Target, an NmrA family transcriptional regulator from Pseudomonadota: MLEAMGFGATILRPTYFIDNEAMVKDVVLEHGVYPMPIGSKGVAMVSTRDIAEVAAIQLIRRDTAPTKLPIETINVIGPDTLTGDSAAAIWADVLDRPVVYGGGDPAGFEQNMATFLPRWTAYEMRLMAERYVSDGMIPETGDIERLTAMLGRPLHSYREFVAELVSN
Starting design, a nanobody, with both chains numbered sequentially: DVQLVESGGGLVQPGGSLRLSCAASGDINSNMFMGWYRQAPGKQRELVATIVNDENKRYADSVKGRFTISRDNAKNTVYLQMNSLRPEDTAVYYCNAYQYVGIFRTRNYWGQGTLVTVSS

Backbone model:
Amino acid sequence: MLEAMGFGATILRPTYFIDNEAMVKDVVLEHGVYPMPIGSKGVAMVSTRDIAEVAAIQLIRRDTAPTKLPIETINVIGPDTLTGDSAAAIWADVLDRPVVYGGGDPAGFEQNMATFLPRWTAYEMRLMAERYVSDGMIPETGDIERLTAMLGRPLHSYREFVAELVSN
Amino acid sequence: DVQLVESGGGLVQPGGSLRLSCAASGDINSNMFMGWYRQAPGKQRELVATIVNDENKRYADSVKGRFTISRDNAKNTVYLQMNSLRPEDTAVYYCNAYQYVGIFRTRNYWGQGTLVTVSS
């Protein structure tokens, strides 16, 4: 549709935002449990700082191009393909104390959320967790290389985020 | 409200064993999680072991290979089997349980503590 209207654009397709992980800090600190039910397939969580910089680069590139560029799609993903176990291990290492993965139980996650959220909201959260557990959110070949070349630096890692979060 | 009743503490010689139990009662639901903490004299309370299920357990480095946490969901009871005890394991051991009351926010319940003394 955008090309048919003569519109040039860059479409950014981000994954799970690392920044959402701030929500789990207290459970990890208080109970030694990483509670996000992300399963074992892997989720390439991305920093919103990287999304924002990629967006800025693409806006400048299209604003300064001598001719209209074609519509392009860029997967904006992070450098880590995180499982529940590997996320828990990162928290444990940064905190220097034990942290265990809470398990990929989407139905249990729904039950927990339904105690304080509307039932339809808890159901939608269960569906999201089911997708992470069953399919993951894995980068396509070349995604990371393209992003690092575009940025001229490494992507922000999950470990960096956790370290910054706990230092505050 | 949830009540936690701990048992199994006592005096034991180095190299000995104890089994701690924590039975939960009251307003219990399937969303309750449990663990063991300890506080030695002059030290901060520290996590000893936590259990989500039989496959997802975590131990403090100082107790790995010696302590085993397990849970009987039918009895709402968590256990801490402590083997090869050392004088540095001497502490008040607390059972903790928690439930979610918000998105990754919890209400905590603590037992009264049970004293474990490891001494010759």

Every structure described here is a computed model, and every verdict on binding is a prediction drawn from a score of that modeled interface, not a measurement.

## Mutant 1: N56I, V101T, R105D

This mutant carried three replacements. In CDR2, N56 lightly touched the target's V100, Y101 and G103. In CDR3, V101 grazed F116, while R105 had no lasting contact with the target. The triple mutant was far inferior to the starting design by the score, so the start remained the baseline. The model gave no trustworthy placement, which leaves no new contacts to read. One plausible contributor is R105D, which puts a negative charge on a loop facing a site that includes the acidic residues D26, E30 and D105, but the three replacements were not separated.

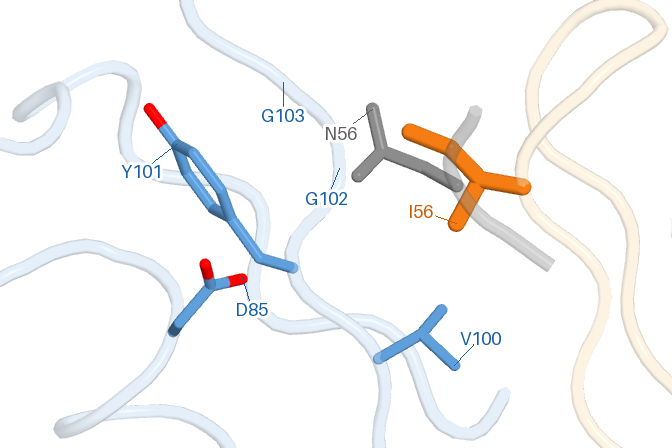
Close-up of N56I, with the old side chain in gray, the new one in orange and the target's V100, Y101, G102, G103 and D85 in blue. The close-ups each come from a single predicted structure, whose polar contacts are dashed; the text goes by what most predictions agree on, which may be fewer bonds.

## Mutant 2: F104V

F104 sits in CDR3, where its ring packed against the target's M23, V24, P35, M36 and F109. Replacing it with valine was predicted to impair binding, and F104 stayed in the baseline. No reliable pose came back for the mutant. Because this was a single replacement, the loss can be assigned to it: valine is probably too small to cover the broad nonpolar patch that the phenylalanine filled.

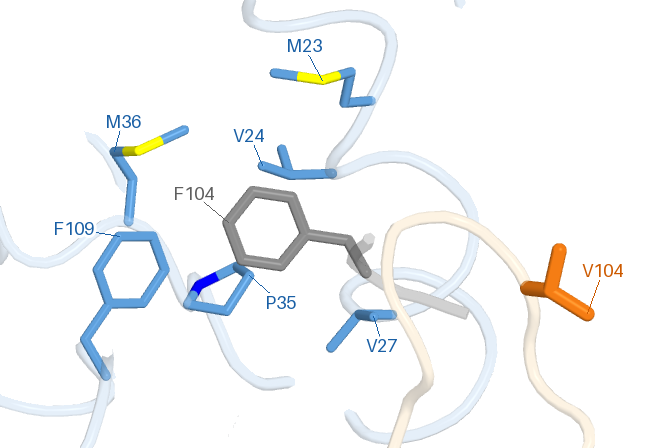
Close-up of F104V, the variant laid onto the earlier design's pose, with the target's M23, V24, V27, P35, M36 and F109.

## Mutant 3: F33N, T106R

F33, in CDR1, made slight contact with the target's N112. T106, in CDR3, hydrogen-bonded to E30 and H31 and also packed on H31. The double mutant was inferior to the baseline by the score, and neither replacement was kept. Its interface could not be modeled with confidence. Arginine's charge might have been expected to suit E30, so its bulk is a likelier problem at 106, although F33N could equally be at fault.

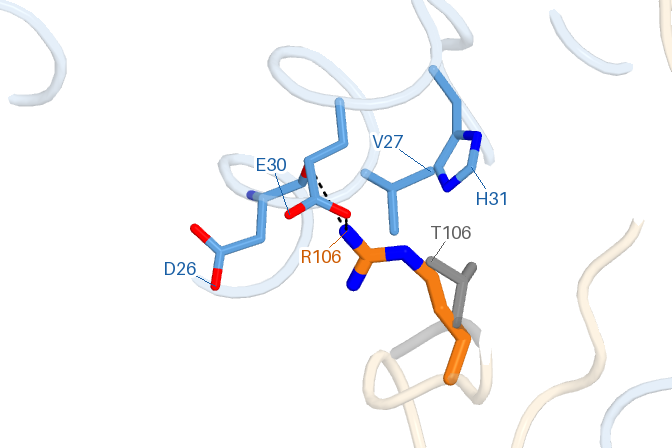
Close-up of T106R, with the target's D26, V27, E30 and H31.

## Mutant 4: F33G, Y98T

Here F33, still only brushing N112, became glycine, and Y98 in CDR3, which packed on the target's H31, became threonine. Binding was predicted to be impaired, and the baseline was unchanged. Again there was no dependable pose to inspect. Both replacements remove an aromatic ring, and that shared loss of nonpolar surface may explain the result, though not which position mattered more.

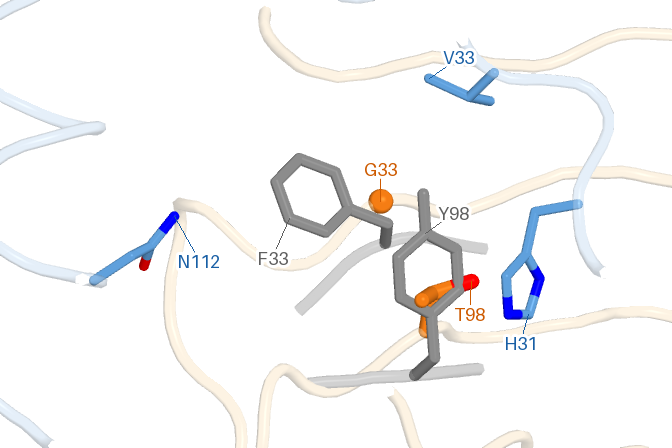
Close-up of Y98T and F33G, with the target's H31, V33 and N112.

## Mutant 5: Y98F, I103V

Y98 packed on the target's H31, and I103, also in CDR3, packed on F116 and L117. Together, the two replacements were predicted to improve binding, and both were carried into a new baseline. F98 packed on V27, H31 and V33, while V103 packed on M113 and L117. Elsewhere, F33 gained packing on V33. Phenylalanine keeps the ring but drops the polar hydroxyl, which probably suits the two valines, but the contribution of I103V was not isolated.

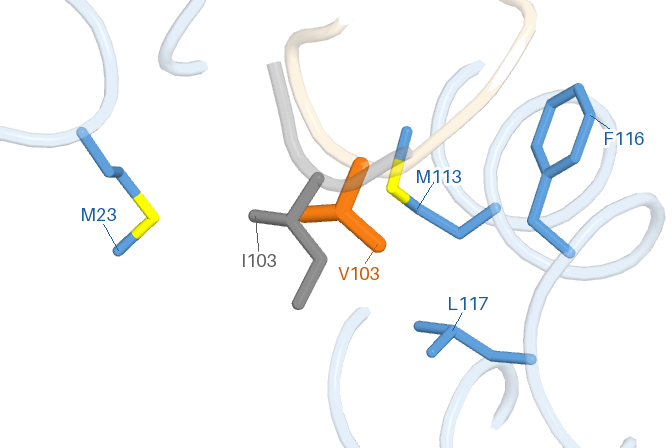
Close-up of I103V, with the target's M23, M113, F116 and L117.

## Mutant 6: T50W

T50, in CDR2, made light contact with the target's H31, G32 and V100. Tryptophan in its place left the score essentially level with the baseline, so T50 was retained. The new side chain packed on V33. Its added aromatic surface evidently brought no net predicted gain, perhaps because the new packing only made up for the contacts it displaced.

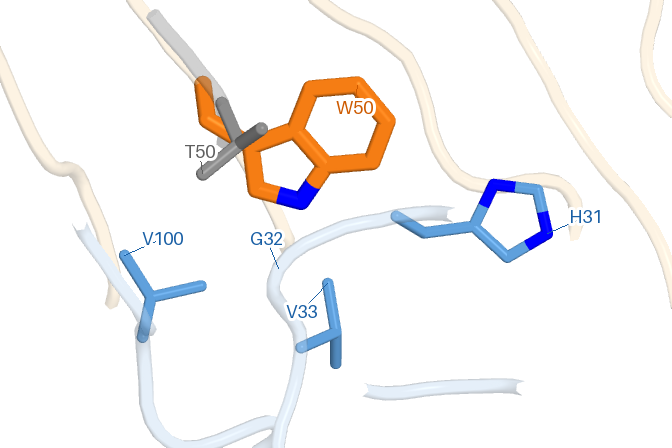
Close-up of T50W, with the target's H31, G32, V33 and V100.

## Mutant 7: D54N

D54 is a CDR2 residue that had no steady contact with the target. Its replacement by asparagine was superior to the baseline by the score, and N54 was carried forward. N54 also made no steady contact. The modeled changes lay nearby: N56 now hydrogen-bonded through its side chain to the backbone of Y101, and R58 gained packing on P98. Removing a negative charge may have helped, but direct contacts at position 54 do not explain the improvement.

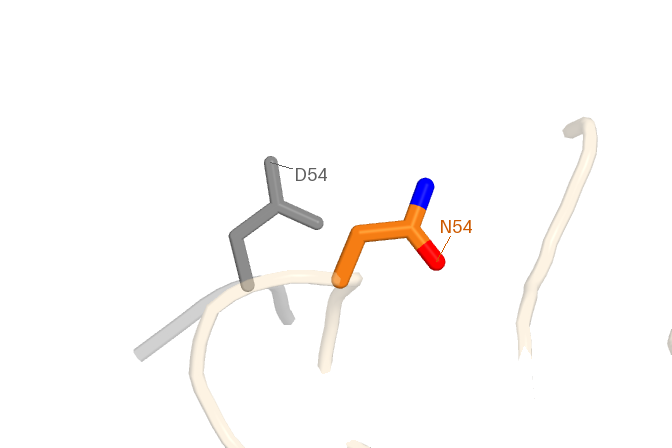
Close-up of D54N, with no target residue near enough to be drawn.

## Mutant 8: R58W

R58, at the end of CDR2, packed on the target's P98, V99 and V100. Tryptophan at this position was predicted to impair binding, so the arginine stayed. W58 still packed on P98 and V100. V103, F104 and N108 also picked up contacts, on L117, V27 and H31 respectively, while Y37 lost its hydrogen bond to the backbone of E30 and V52 lost its packing on V100. Since the nonpolar contact largely survived, the missing positive charge is a reasonable suspect.

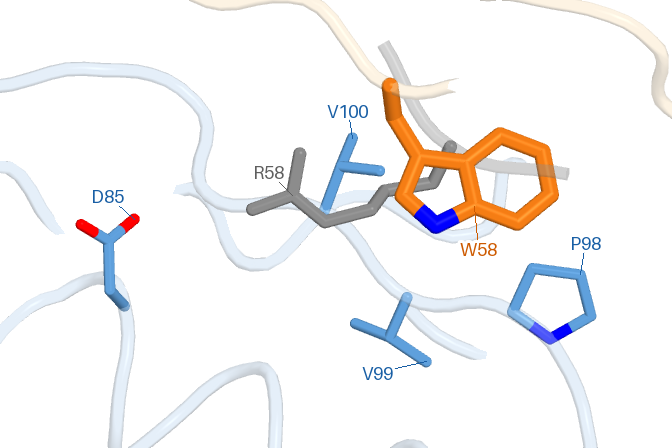
Close-up of R58W, with the target's D85, P98, V99 and V100.

## Mutant 9: V52L, R58N, R105D

In CDR2, V52 packed on the target's V100 and R58 packed on P98, V99 and V100. R105 in CDR3 still had no steady contact. This triple mutant was far inferior by the score, and the baseline stood. The model offered no credible pose. R58N removes both length and positive charge, and R105D reverses a charge, so an altered charge balance may be part of the answer, with no way to apportion blame.

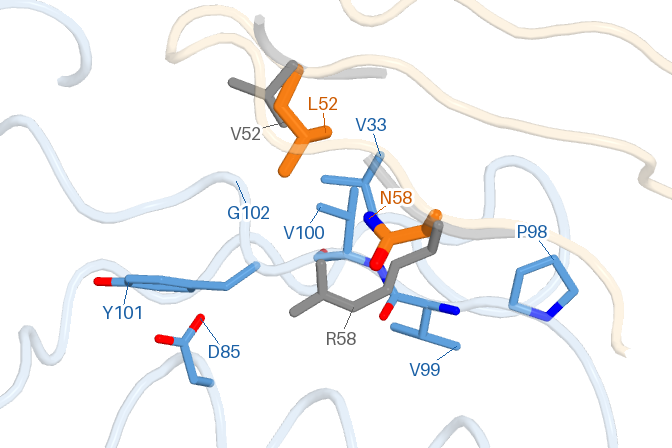
Close-up of R58N and V52L, the variant laid onto the earlier design's pose, with the target's V33, D85, P98, V99, V100, Y101 and G102.

## Mutant 10: N56I, V103L

N56's side chain was hydrogen-bonded to the backbone of the target's Y101, and V103 packed on M125. With both residues replaced, the mutant was superior to the baseline by the score, and I56 and L103 were carried forward. I56 packed on G103, and L103 packed on M23. Y37 shifted its hydrogen bond from the backbone of E30 to that of H31, and Q44 gained one to R97, while L47 and T50 lost packing. Leucine's larger nonpolar side chain may suit M23, although N56I was changed alongside it.

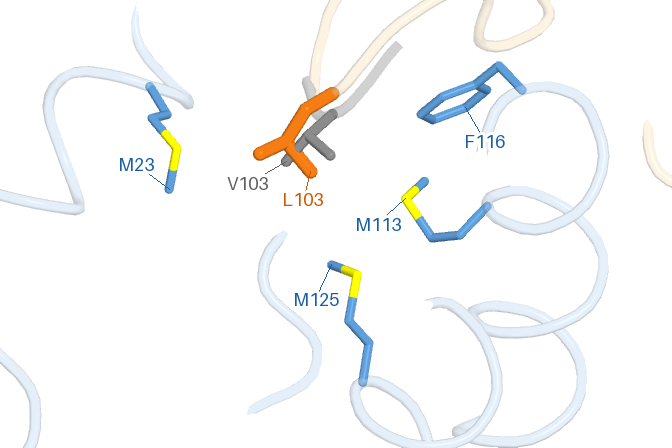
Close-up of V103L, with the target's M23, M113, F116 and M125.

## Mutant 11: F98Y, G102S, N108L

All three residues lie in CDR3. F98 packed on the target's H31, G102 touched F116 slightly, and N108 was in light contact with E30 and H31. Binding was predicted to be strongly impaired, and none of the replacements was adopted. No pose was reliable enough to interpret. N108L swaps a polar side chain for a greasy one beside E30 and H31, a likely mismatch, while F98Y restores a hydroxyl; their effects cannot be told apart here.

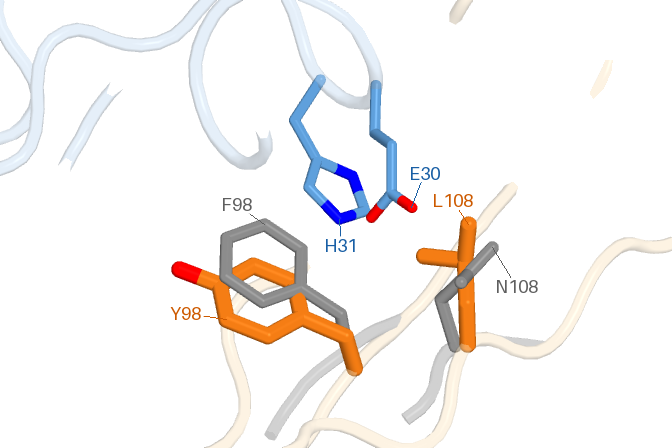
Close-up of F98Y and N108L, the variant laid onto the earlier design's pose, with the target's E30 and H31.

## Mutant 12: F33G, R58Y, Y100L

F33 again just touched N112. R58 packed on the target's V100 and Y101, with a side-chain hydrogen bond to the backbone of Y101. Y100, in CDR3, packed on N112, M113 and F116. The score put this mutant far below the baseline, which was kept. With no confident placement, the contacts cannot be compared. The mutant gave up two aromatic rings and an arginine's charge, and any of these losses could have contributed.

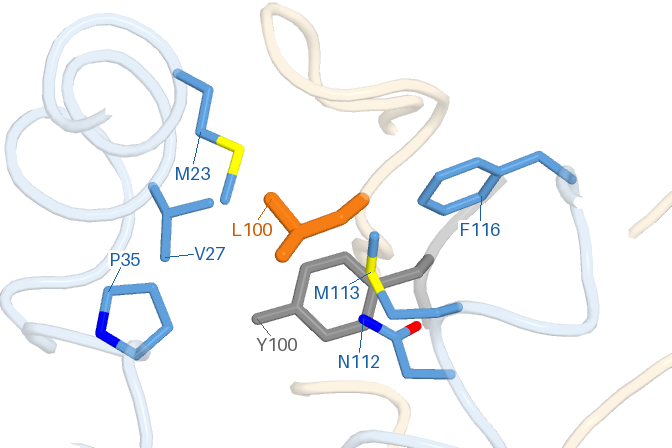
Close-up of Y100L, with the target's M23, V27, P35, N112, M113 and F116.

## Mutant 13: V52L, N53Y, F98S

V52 had no steady contact in this baseline, N53 lightly touched the target's D105, and F98 packed on H31. The combination was predicted to impair binding severely, and the baseline did not change. This time there were contacts to examine. The pose had shifted, L52 packed on V33 and G102, Y53 hydrogen-bonded to D105, and S98 hydrogen-bonded to H31. Y37, however, lost its contacts with H31. New hydrogen bonds evidently did not compensate, and the loss of the aromatic ring at 98 is a plausible reason.

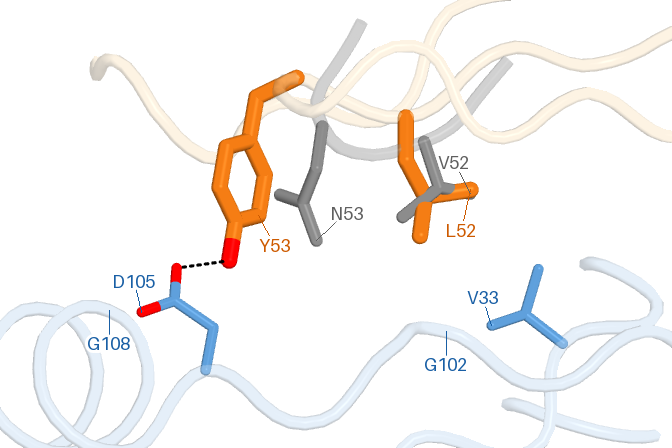
Close-up of N53Y and V52L, the old binder laid onto the new pose, with the target's V33, G102, D105 and G108.

## Mutant 14: F33L, N108D

F33 made its usual slight contact with N112, and N108 lightly touched the target's E30 and H31. The double mutant was far inferior to the baseline by the score, so both original residues stayed. Its pose was not dependable. Aspartate at 108 would bring a negative charge towards E30, and repulsion there is the simplest explanation, though F33L was not tested alone.

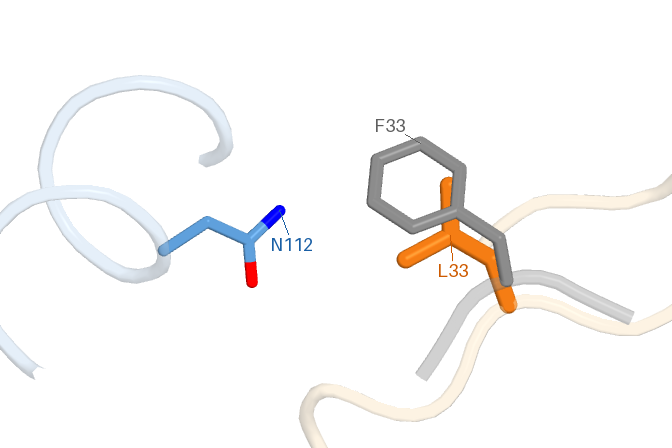
Close-up of F33L, the variant laid onto the earlier design's pose, with the target's N112.

## Mutant 15: N31F, F33I, I56M

N31, in CDR1, hydrogen-bonded to the target's Q111. F33 grazed N112, and I56 packed on G103. The three replacements together were predicted to improve binding, and all became part of the new baseline. The pose shifted: F31 only skimmed N112, I33 packed on H31 and V33, and M56 packed on V100 and G102. N29 packed on Q111 and formed a hydrogen bond from its backbone to N112, and M32 packed on P35. Y37 and Q44 lost contacts. Added nonpolar packing probably outweighed the lost polar contacts, but no single replacement can claim the gain.

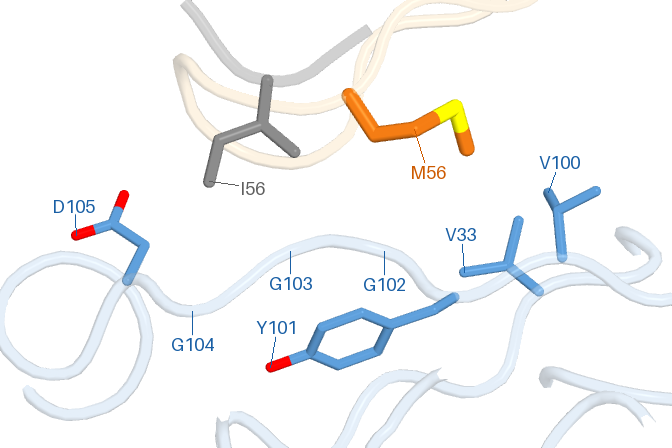
Close-up of I56M, with the target's V33, V100, Y101, G102, G103, G104 and D105.

## Mutant 16: E55R, Y100G

E55, in CDR2, packed on the target's D105 despite their like charges. Y100 packed on M23, V27, M113 and F116, and its side chain hydrogen-bonded to the backbone of M23. Replacing both was predicted to impair binding greatly, so E55 and Y100 remained. No trustworthy pose emerged. Arginine should suit D105 better on charge alone, which makes the loss of the large Y100 side chain the likelier cause, though the pair was never split.

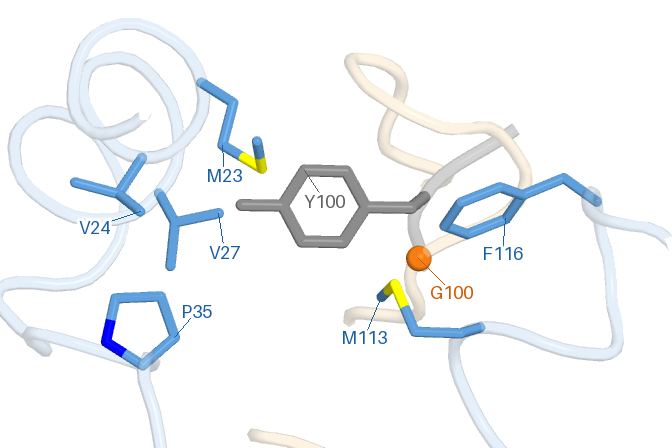
Close-up of Y100G, with the target's M23, V24, V27, P35, M113 and F116.

## The final design and what this target wants

The best design was the baseline set by mutant 15, carrying N31F, F33I, D54N, N56M, Y98F and I103L relative to the start. It was predicted to bind far better than the starting design.

Final design: DVQLVESGGGLVQPGGSLRLSCAASGDINSFMIMGWYRQAPGKQRELVATIVNNEMKRYADSVKGRFTISRDNAKNTVYLQMNSLRPEDTAVYYCNAFQYVGLFRTRNYWGQGTLVTVSS

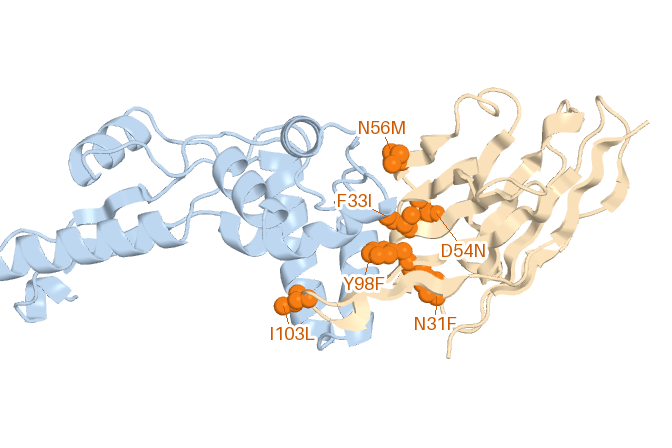
The whole final complex, with the target in pale blue, the binder in pale orange and the side chains that differ from the start as orange spheres.

The predictions favor a CDR3 that presents nonpolar bulk to the target's helices. F104 is the clearest case, because shortening it to valine alone was enough to impair predicted binding; in the final model it packs on A22 and M23. Position 98 appears to want phenylalanine, which packs on V27 and H31. Tyrosine was in the weaker start, and threonine, serine and a return to tyrosine all appeared in losing combinations. Y100 combines packing on M23, V27, M113 and F116 with a hydrogen bond to the backbone of M23, and both mutants that replaced it fared far worse, though always with other changes. Position 103 accepted aliphatic side chains, ending with leucine against M23 and F116.

At the polar edge, T106 hydrogen-bonds to D26, and N108 to E30 and H31. Small or medium polar side chains look like the safer choice there, while leucine or aspartate at 108 and arginine at 106 came only in losing combinations.

In CDR2, R58 is best kept: tryptophan alone impaired predicted binding, and asparagine and tyrosine featured in mutants that did much worse. In the final model, its side chain hydrogen-bonds to the backbone of H31 and G32. A nonpolar residue at 56 can pack by V100 and G102, and a neutral residue at 54 is favored over aspartate, for reasons the contacts leave open. In CDR1, isoleucine at 33 packs on H31 and V33, but its benefit was never isolated.

What to avoid, on these predictions, is trimming the CDR3 aromatics, giving up the arginine at 58, or adding negative charge near E30. R105D also deserves caution, since both mutants containing it fell far behind, though neither tested it alone.